The target is an acetyltransferase (GNAT) family protein from Tenacibaculum.

Target sequence: MGTTIKELTDSKKYFNILSEEWKELITPVWQQHASSSNIYGLFLNNELIGGGILFSKMPPFATQFEKDNATLFEKGYLYLGYVWVRENHRNKGYASNFLTLLKNEHPNQKYWLTIEEENLRYFYEQNGFTVYAESENEYPKEWILTYNG

Starting nanobody, numbered sequentially along the chain: QVQLQESGGGLVQAGGSLTLSCAVSGLTSRRYVVGWFRQAPGKEREFVAAIITEYDFAYYTDSVKGRFTISRDNAKNTVFLQMNSLKPEDTAVYYCAARRFYPRNNLPGYETFDYWGQGTQVTVSS

The predicted pose of the binder on its target:
Amino acid sequence: MGTTIKELTDSKKYFNILSEEWKELITPVWQQHASSSNIYGLFLNNELIGGGILFSKMPPFATQFEKDNATLFEKGYLYLGYVWVRENHRNKGYASNFLTLLKNEHPNQKYWLTIEEENLRYFYEQNGFTVYAESENEYPKEWILTYNG
Amino acid sequence: QVQLQESGGGLVQAGGSLTLSCAVSGLTSRRYVVGWFRQAPGKEREFVAAIITEYDFAYYTDSVKGRFTISRDNAKNTVFLQMNSLKPEDTAVYYCAARRFYPRNNLPGYETFDYWGQGTQVTVSS
């Protein structure tokens, strides 16, 4: 209630709310990815408070584990990355709200994503994702999770 | 078991230069962010610069861009902060810090730094 999503064509508007690390990493390479990607902003009372990026091709800085699973794109999955909530709005359920609104906007769309922190499994599983693959490396471990629509 | 030890702080005149070092041990992966933060008296600790070890990718807060350079010596597991054109407002305790690099962090809260050094004082006199 009070939250909506909108596709953002001004990528700088979204990048400016990200962490300094993510902003600095994605900004110089975005031109190479823009035509295959859609940014969705999460709005609370017309204020941009979070969002995510849907990629139809490998996101920037993909790991080998991710590249080895790129056939998911051919199976109709979009990569969901850069899921973010501004620091002053965290721990209030807005990340789950974003996922719910995204699912409502695209009711048959499948998604995949990668996490490197096991605690995020619980969050994404509560939002309908399931573990698709785990990397075999002992450290750092990666999990690919899928949402099958 | 990541451990960080800063060195190289001291007193320097405005316009001068200083190099800080951070000896890093216990990193078993190339997937870390090692960074510098500073805290001036009466102010909150602020980010200065960081390097992503896997890519040797450096980034900086706006107030130090063009004056400070962060770099790494792979052979010695040492991260350096070269500070040029120093100003009195750069006076602070400088802390080295590390965290895991999360290129796929799809939920905020995992970008905080987990490992911290003891700090080294930098004083820039006018």

All structures and outcomes here are computed, so treat them as plausible predictions that no experiment has checked.

Step 1 combines Y55I in the nanobody's CDR2 with R99F and Y102N in CDR3, and predicted binding is reduced. Neither the starting design nor this variant settles reliably onto the target, so there are no contacts to explain the drop. The starting design stays.

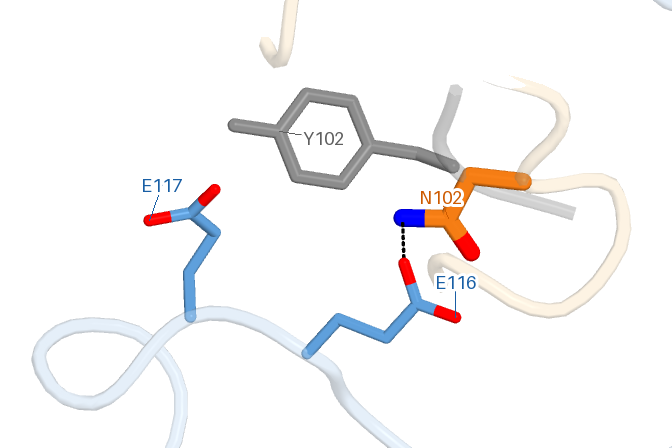
Y102N near target E116 and E117, with the old side chain in gray, the new one in orange and target residues in blue. Dashes in these pictures mark polar contacts in a single prediction; the text counts only contacts that most of the models share.

Step 2 tries N105Q in CDR3, which leaves predicted binding essentially unchanged. Glutamine offers the same amide on a longer side chain, but the nanobody's placement remains uncertain. The change is not kept.

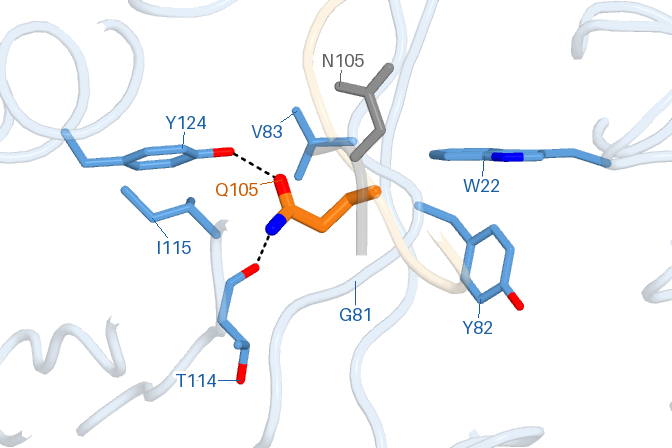
N105Q with target Y82, T114, I115 and Y124.

Step 3, N105D, is predicted to be harmful. It turns the neutral amide into a negative charge of similar size. With no dependable binding mode before or after, the cause is unclear.

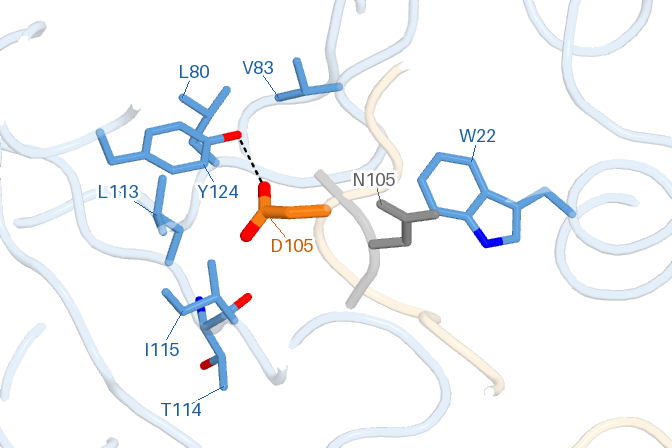
N105D with target L80, T114, I115 and Y124.

In step 4, L107P in CDR3 improves predicted binding. The nanobody now takes up a defined position, with P107 resting against L120 in a target helix. Proline restricts the backbone while still offering a small nonpolar surface, so it may hold the loop in a shape that fits. This becomes the best design so far.

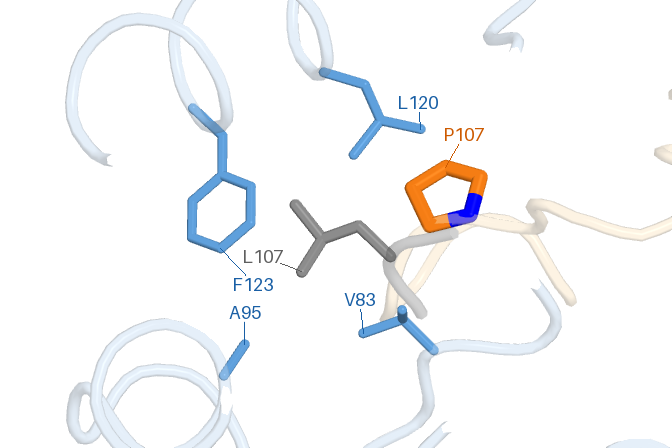
L107P with target V83, L120 and F123.

Step 5 changes that proline again, P107R, and is predicted to be damaging. The contact with target L120 is no longer supported, and the whole placement becomes uncertain. A long, flexible, charged side chain probably supplies neither the backbone restraint nor the compact nonpolar contact. P107 stays.

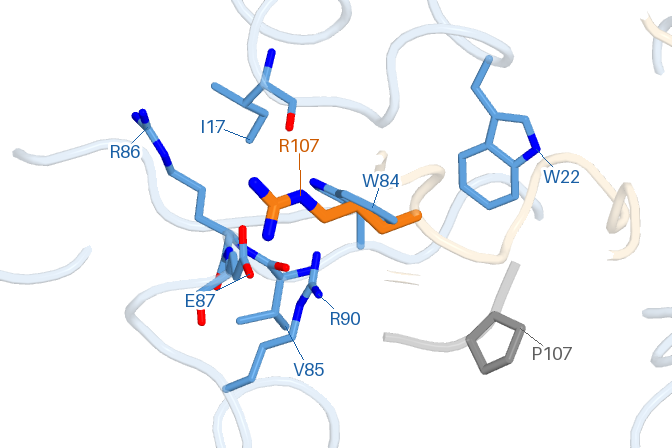
P107R, laid onto the earlier design's pose, with target W22, W84, E87 and R90.

Step 6 is G109R, also in CDR3, and predicted binding is reduced. The glycine only grazes target R90, and with arginine there the model no longer places the nanobody reliably. Crowding, repulsion between the arginines or the loss of glycine's backbone freedom could each be responsible.

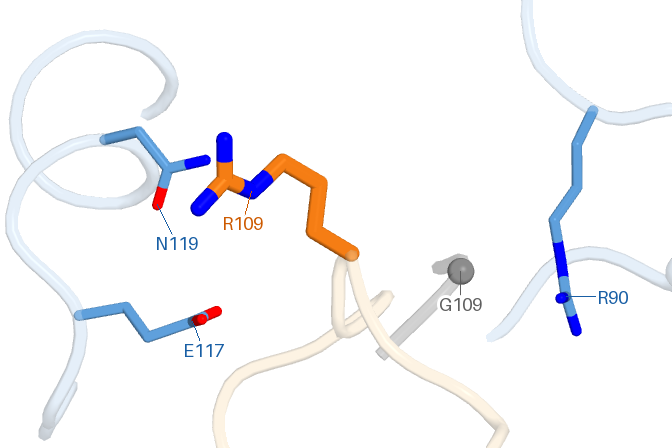
G109R with target R90, E117 and N119.

Step 7 makes T28G in CDR1 along with N106D and P107A, a set predicted to be harmful. Beforehand, T28 hydrogen-bonds to and lies against target Y139, N106 touches target W22, and P107 meets target L120. The variant has no clear binding mode. It removes a side chain, puts a charge by an aromatic ring and frees the backbone all at once, so the blame cannot be divided.

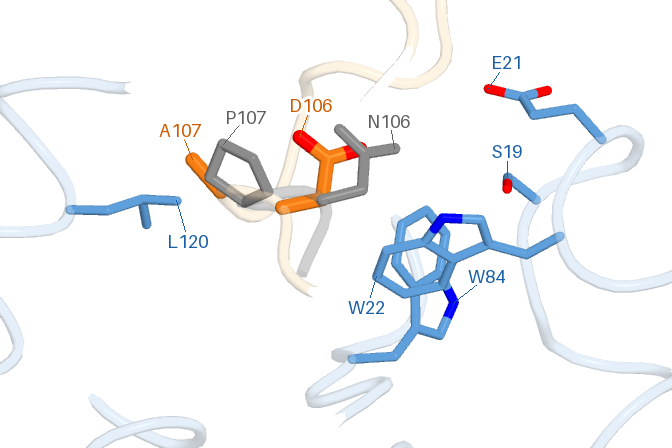
N106D and P107A with target E21, W22, W84 and L120.

With Y102T in step 8, predicted binding is reduced. The nanobody's Y102 lies against target E117 and hydrogen-bonds to it, while its backbone bonds to target W22. Threonine keeps a hydroxyl but probably lacks the reach and broad face needed for E117, and the variant finds no reliable position.

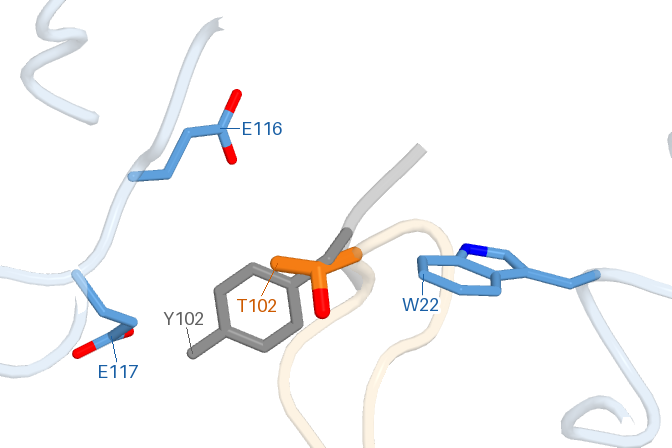
Y102T, laid onto the earlier design's pose, with target W22, E116 and E117.

Step 9 pairs Y102V with P107I and is predicted to be severely damaging. Valine cannot make the tyrosine's side-chain hydrogen bond to target E117, and isoleucine, though nonpolar enough for target L120, lacks proline's ring. The docking becomes uncertain, and either change could contribute.

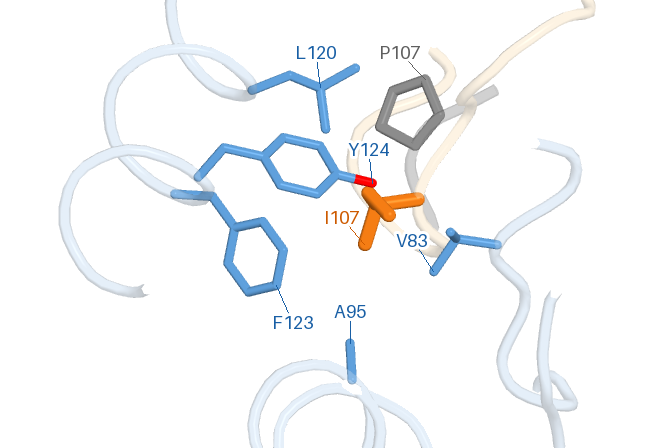
P107I with target V83, L120, F123 and Y124.

Step 10 brings Y59H in CDR2 together with N105A, and predicted binding is reduced. Y59 had covered target E20, E21 and E24 along a helix, and N105 had hydrogen-bonded to the backbone of target T114. A smaller ring and a missing amide plausibly weaken both patches, though the variant is too poorly placed to tell. The design from step 4 stands.

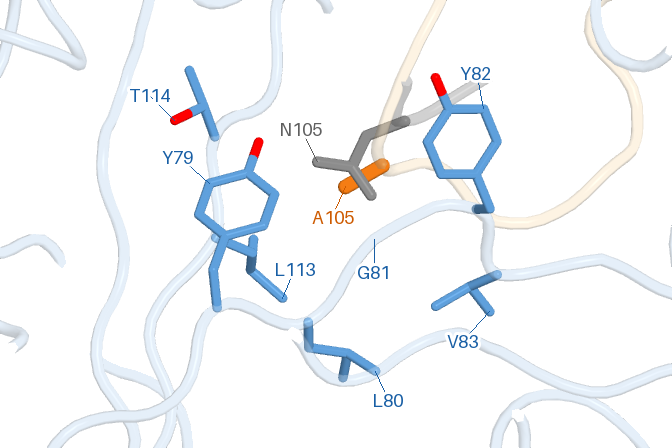
N105A with target L80, Y82, L113 and T114.

Step 11, R104H in CDR3, is predicted to be advantageous. Like the arginine, histidine nestles against target P59, Y79 and Y82, hydrogen-bonds to Y79 and pairs backbone to backbone with Y82. The salt bridge to target E66 becomes a hydrogen bond, and the bond to the target's F61 backbone moves to P60. Elsewhere, the nanobody's F101 gains contact with target W22, while its R100 loses a hydrogen bond to target Y139.

A compact polar ring may suit this partly aromatic site better than a long charged chain, even at the cost of a salt bridge. H104 is carried forward.

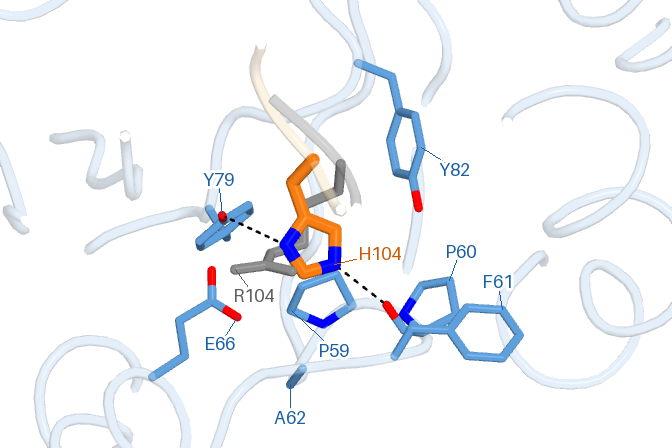
R104H with target P59, P60, F61, E66, Y79 and Y82.

Step 12 combines R31V in CDR1 with H104S and P108M, and predicted binding is greatly reduced. R31 had formed salt bridges with target E116 and E142 and leaned on P140, and valine cannot replace that charge. Serine is likely too small to fill the histidine's site, while P108 had only brushed target N119 and L120. No dependable binding mode remains to separate these effects.

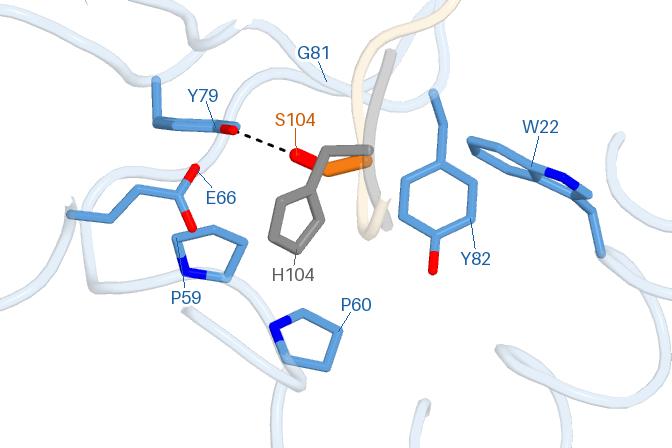
H104S with target P59, P60, E66, Y79 and Y82.

In step 13, N105Q and N106Y together are predicted to be helpful. Q105 trades the hydrogen bond to the target's T114 backbone for bonds to the L80 backbone and Y124, and it fits against I115 and Y124. Where N106 touched only target W22, Y106 spreads across S19, E21, W22 and W84 and hydrogen-bonds to S19 and E21. The nanobody's Y59 also gains a bond to target E21.

The longer amide and the broad ring seem to reach surface that the asparagines could not. N105Q made no real difference in step 2, but that design lacked P107 and H104, so the credit here belongs to the pair. Both are kept.

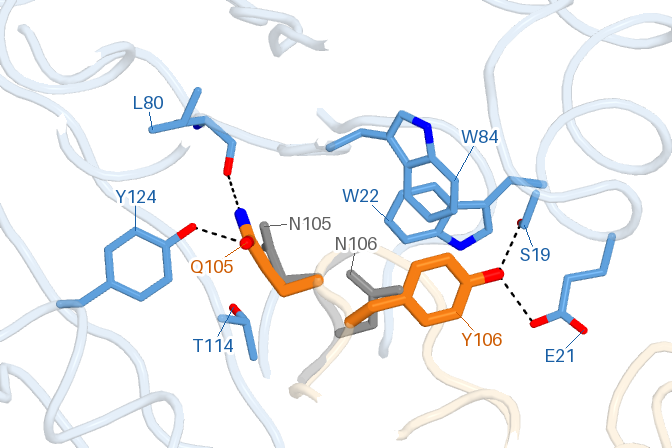
N105Q and N106Y with target S19, E21, W22, L80, W84 and Y124.

Step 14 tries R30K in CDR1 with R100K and H104W, and is predicted to be very harmful. K30 loses the arginine's salt bridge to target E138. K100 keeps the one to target E117 but lets go of E116 and P140. W104 still hydrogen-bonds to target E66, yet leaves P59, Y79 and Y82 to lie against T63, T114, E116 and E142, suggesting that it is too bulky for the histidine's site.

The nanobody's R31 gains contact with target P140, but its Y55, Y59 and P103 lose interactions with target L25, E21 and W22, respectively. None of the changes is kept.

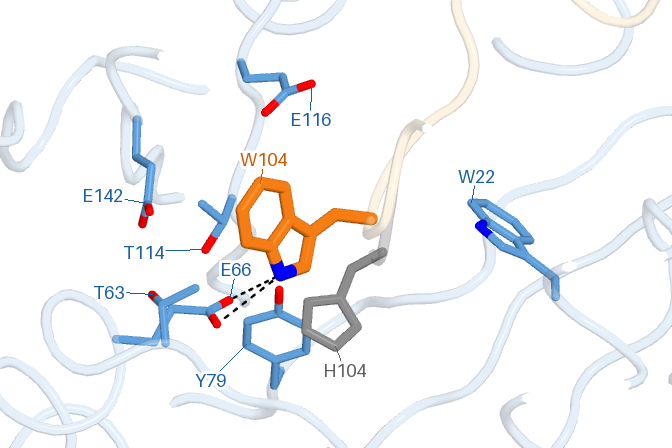
H104W with target T63, E66, Y79, T114, E116 and E142.

Step 15, E111D in CDR3, is predicted to be tolerated, with no real gain. The shorter acid still sits near the like charge of target E87, so the likely repulsion persists. The nanobody's R31 picks up contact with target P140, but the step 13 design remains the best so far.

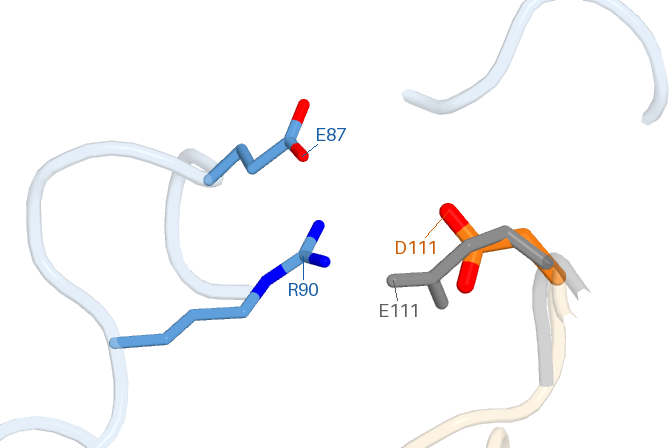
E111D with target E87 and R90.

Step 16 combines T28P, R99K and E111D, and predicted binding is improved. P28 still lies against target Y139 and now hydrogen-bonds to it through the backbone. K99 preserves the arginine's salt bridge to target E21. This time D111 escapes target E87, resting against W84 and forming a salt bridge with R90.

The nanobody's R31 gains contact with target E116 and P140, and its V33 with E21. In exchange, Y59 and Y106 lose their hydrogen bonds to target E21 and S19, respectively, and R100 leaves target P140. Since E111D alone did little, its new pairing probably depends on one or both accompanying changes. All three are carried forward.

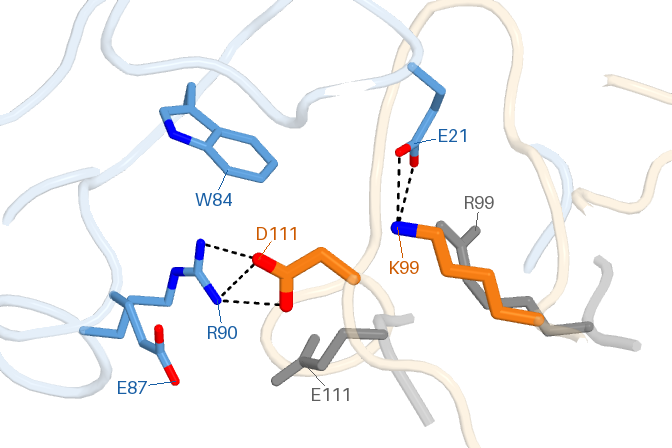
E111D and R99K with target E21, W84, E87 and R90.

Step 17 makes S29F in CDR1 with P107F and D111E, and predicted binding is sharply reduced. S29 had touched target Y139 and bonded to it through the backbone, whereas F29 makes no lasting contact. F107 keeps target E117 and L120 and adds N119, but gives up proline's rigidity. E111 retains the salt bridge to target R90, yet leaves W84 and again approaches E87.

The nanobody gains contacts from P28, Y59 and Y106 to target P140, E21 and R90, respectively. However, H104 loses its hydrogen bond to target Y79, and Y106 comes away from E21. The larger side chains may disturb a fit that the extra contacts cannot restore.

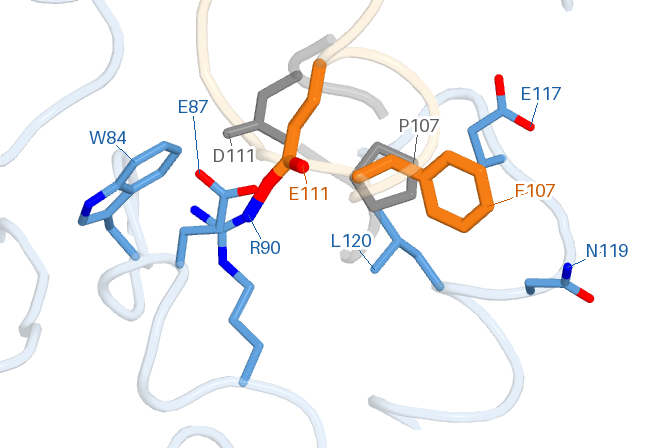
P107F and D111E with target W84, E87, R90, E117, N119 and L120.

The best design overall comes from step 16 and carries T28P, R99K, R104H, N105Q, N106Y, L107P and E111D. It has a confidently modelled interface and far better predicted binding than the start.

Final nanobody: QVQLQESGGGLVQAGGSLTLSCAVSGLPSRRYVVGWFRQAPGKEREFVAAIITEYDFAYYTDSVKGRFTISRDNAKNTVFLQMNSLKPEDTAVYYCAAKRFYPHQYPPGYDTFDYWGQGTQVTVSS

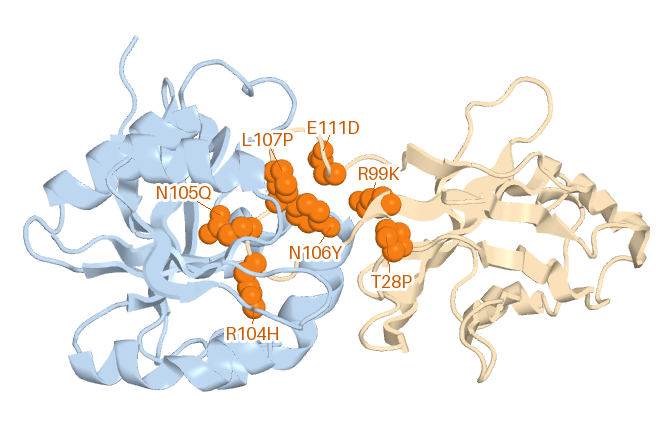
The whole final complex, with the target in pale blue, the nanobody in pale orange and side chains that differ from the start as orange spheres.

Against this target, the predictions favor an interface carried mainly by CDR3. The clearest single-change evidence supports proline at nanobody position 107 beside target L120, a compact polar ring at 104 among target P59, E66, Y79 and Y82, and tyrosine at 102 against target E117. With support only from combined changes, they also favor glutamine at 105 reaching target L80 and Y124, tyrosine at 106 over target W22 and W84, and a short acid at 111 facing target R90.

Around that core, the modelled interface matches the target's acids with positive side chains: R31 with E116 and E142, K99 with E21, and R100 with E117. The nanobody's I52, Y55, F57, Y59 and F101 cover the target helix from E20 to L25 with nonpolar and aromatic surfaces, while the small P28 and S29 meet target Y139.

The predictions argue against replacing P107, shortening Y102 or putting arginine at 109. Less certainly, they discourage a tiny or oversized residue at 104, bulk at 29, giving up the arginines at 30, 31 and 100, and leaving an acid close to target E87.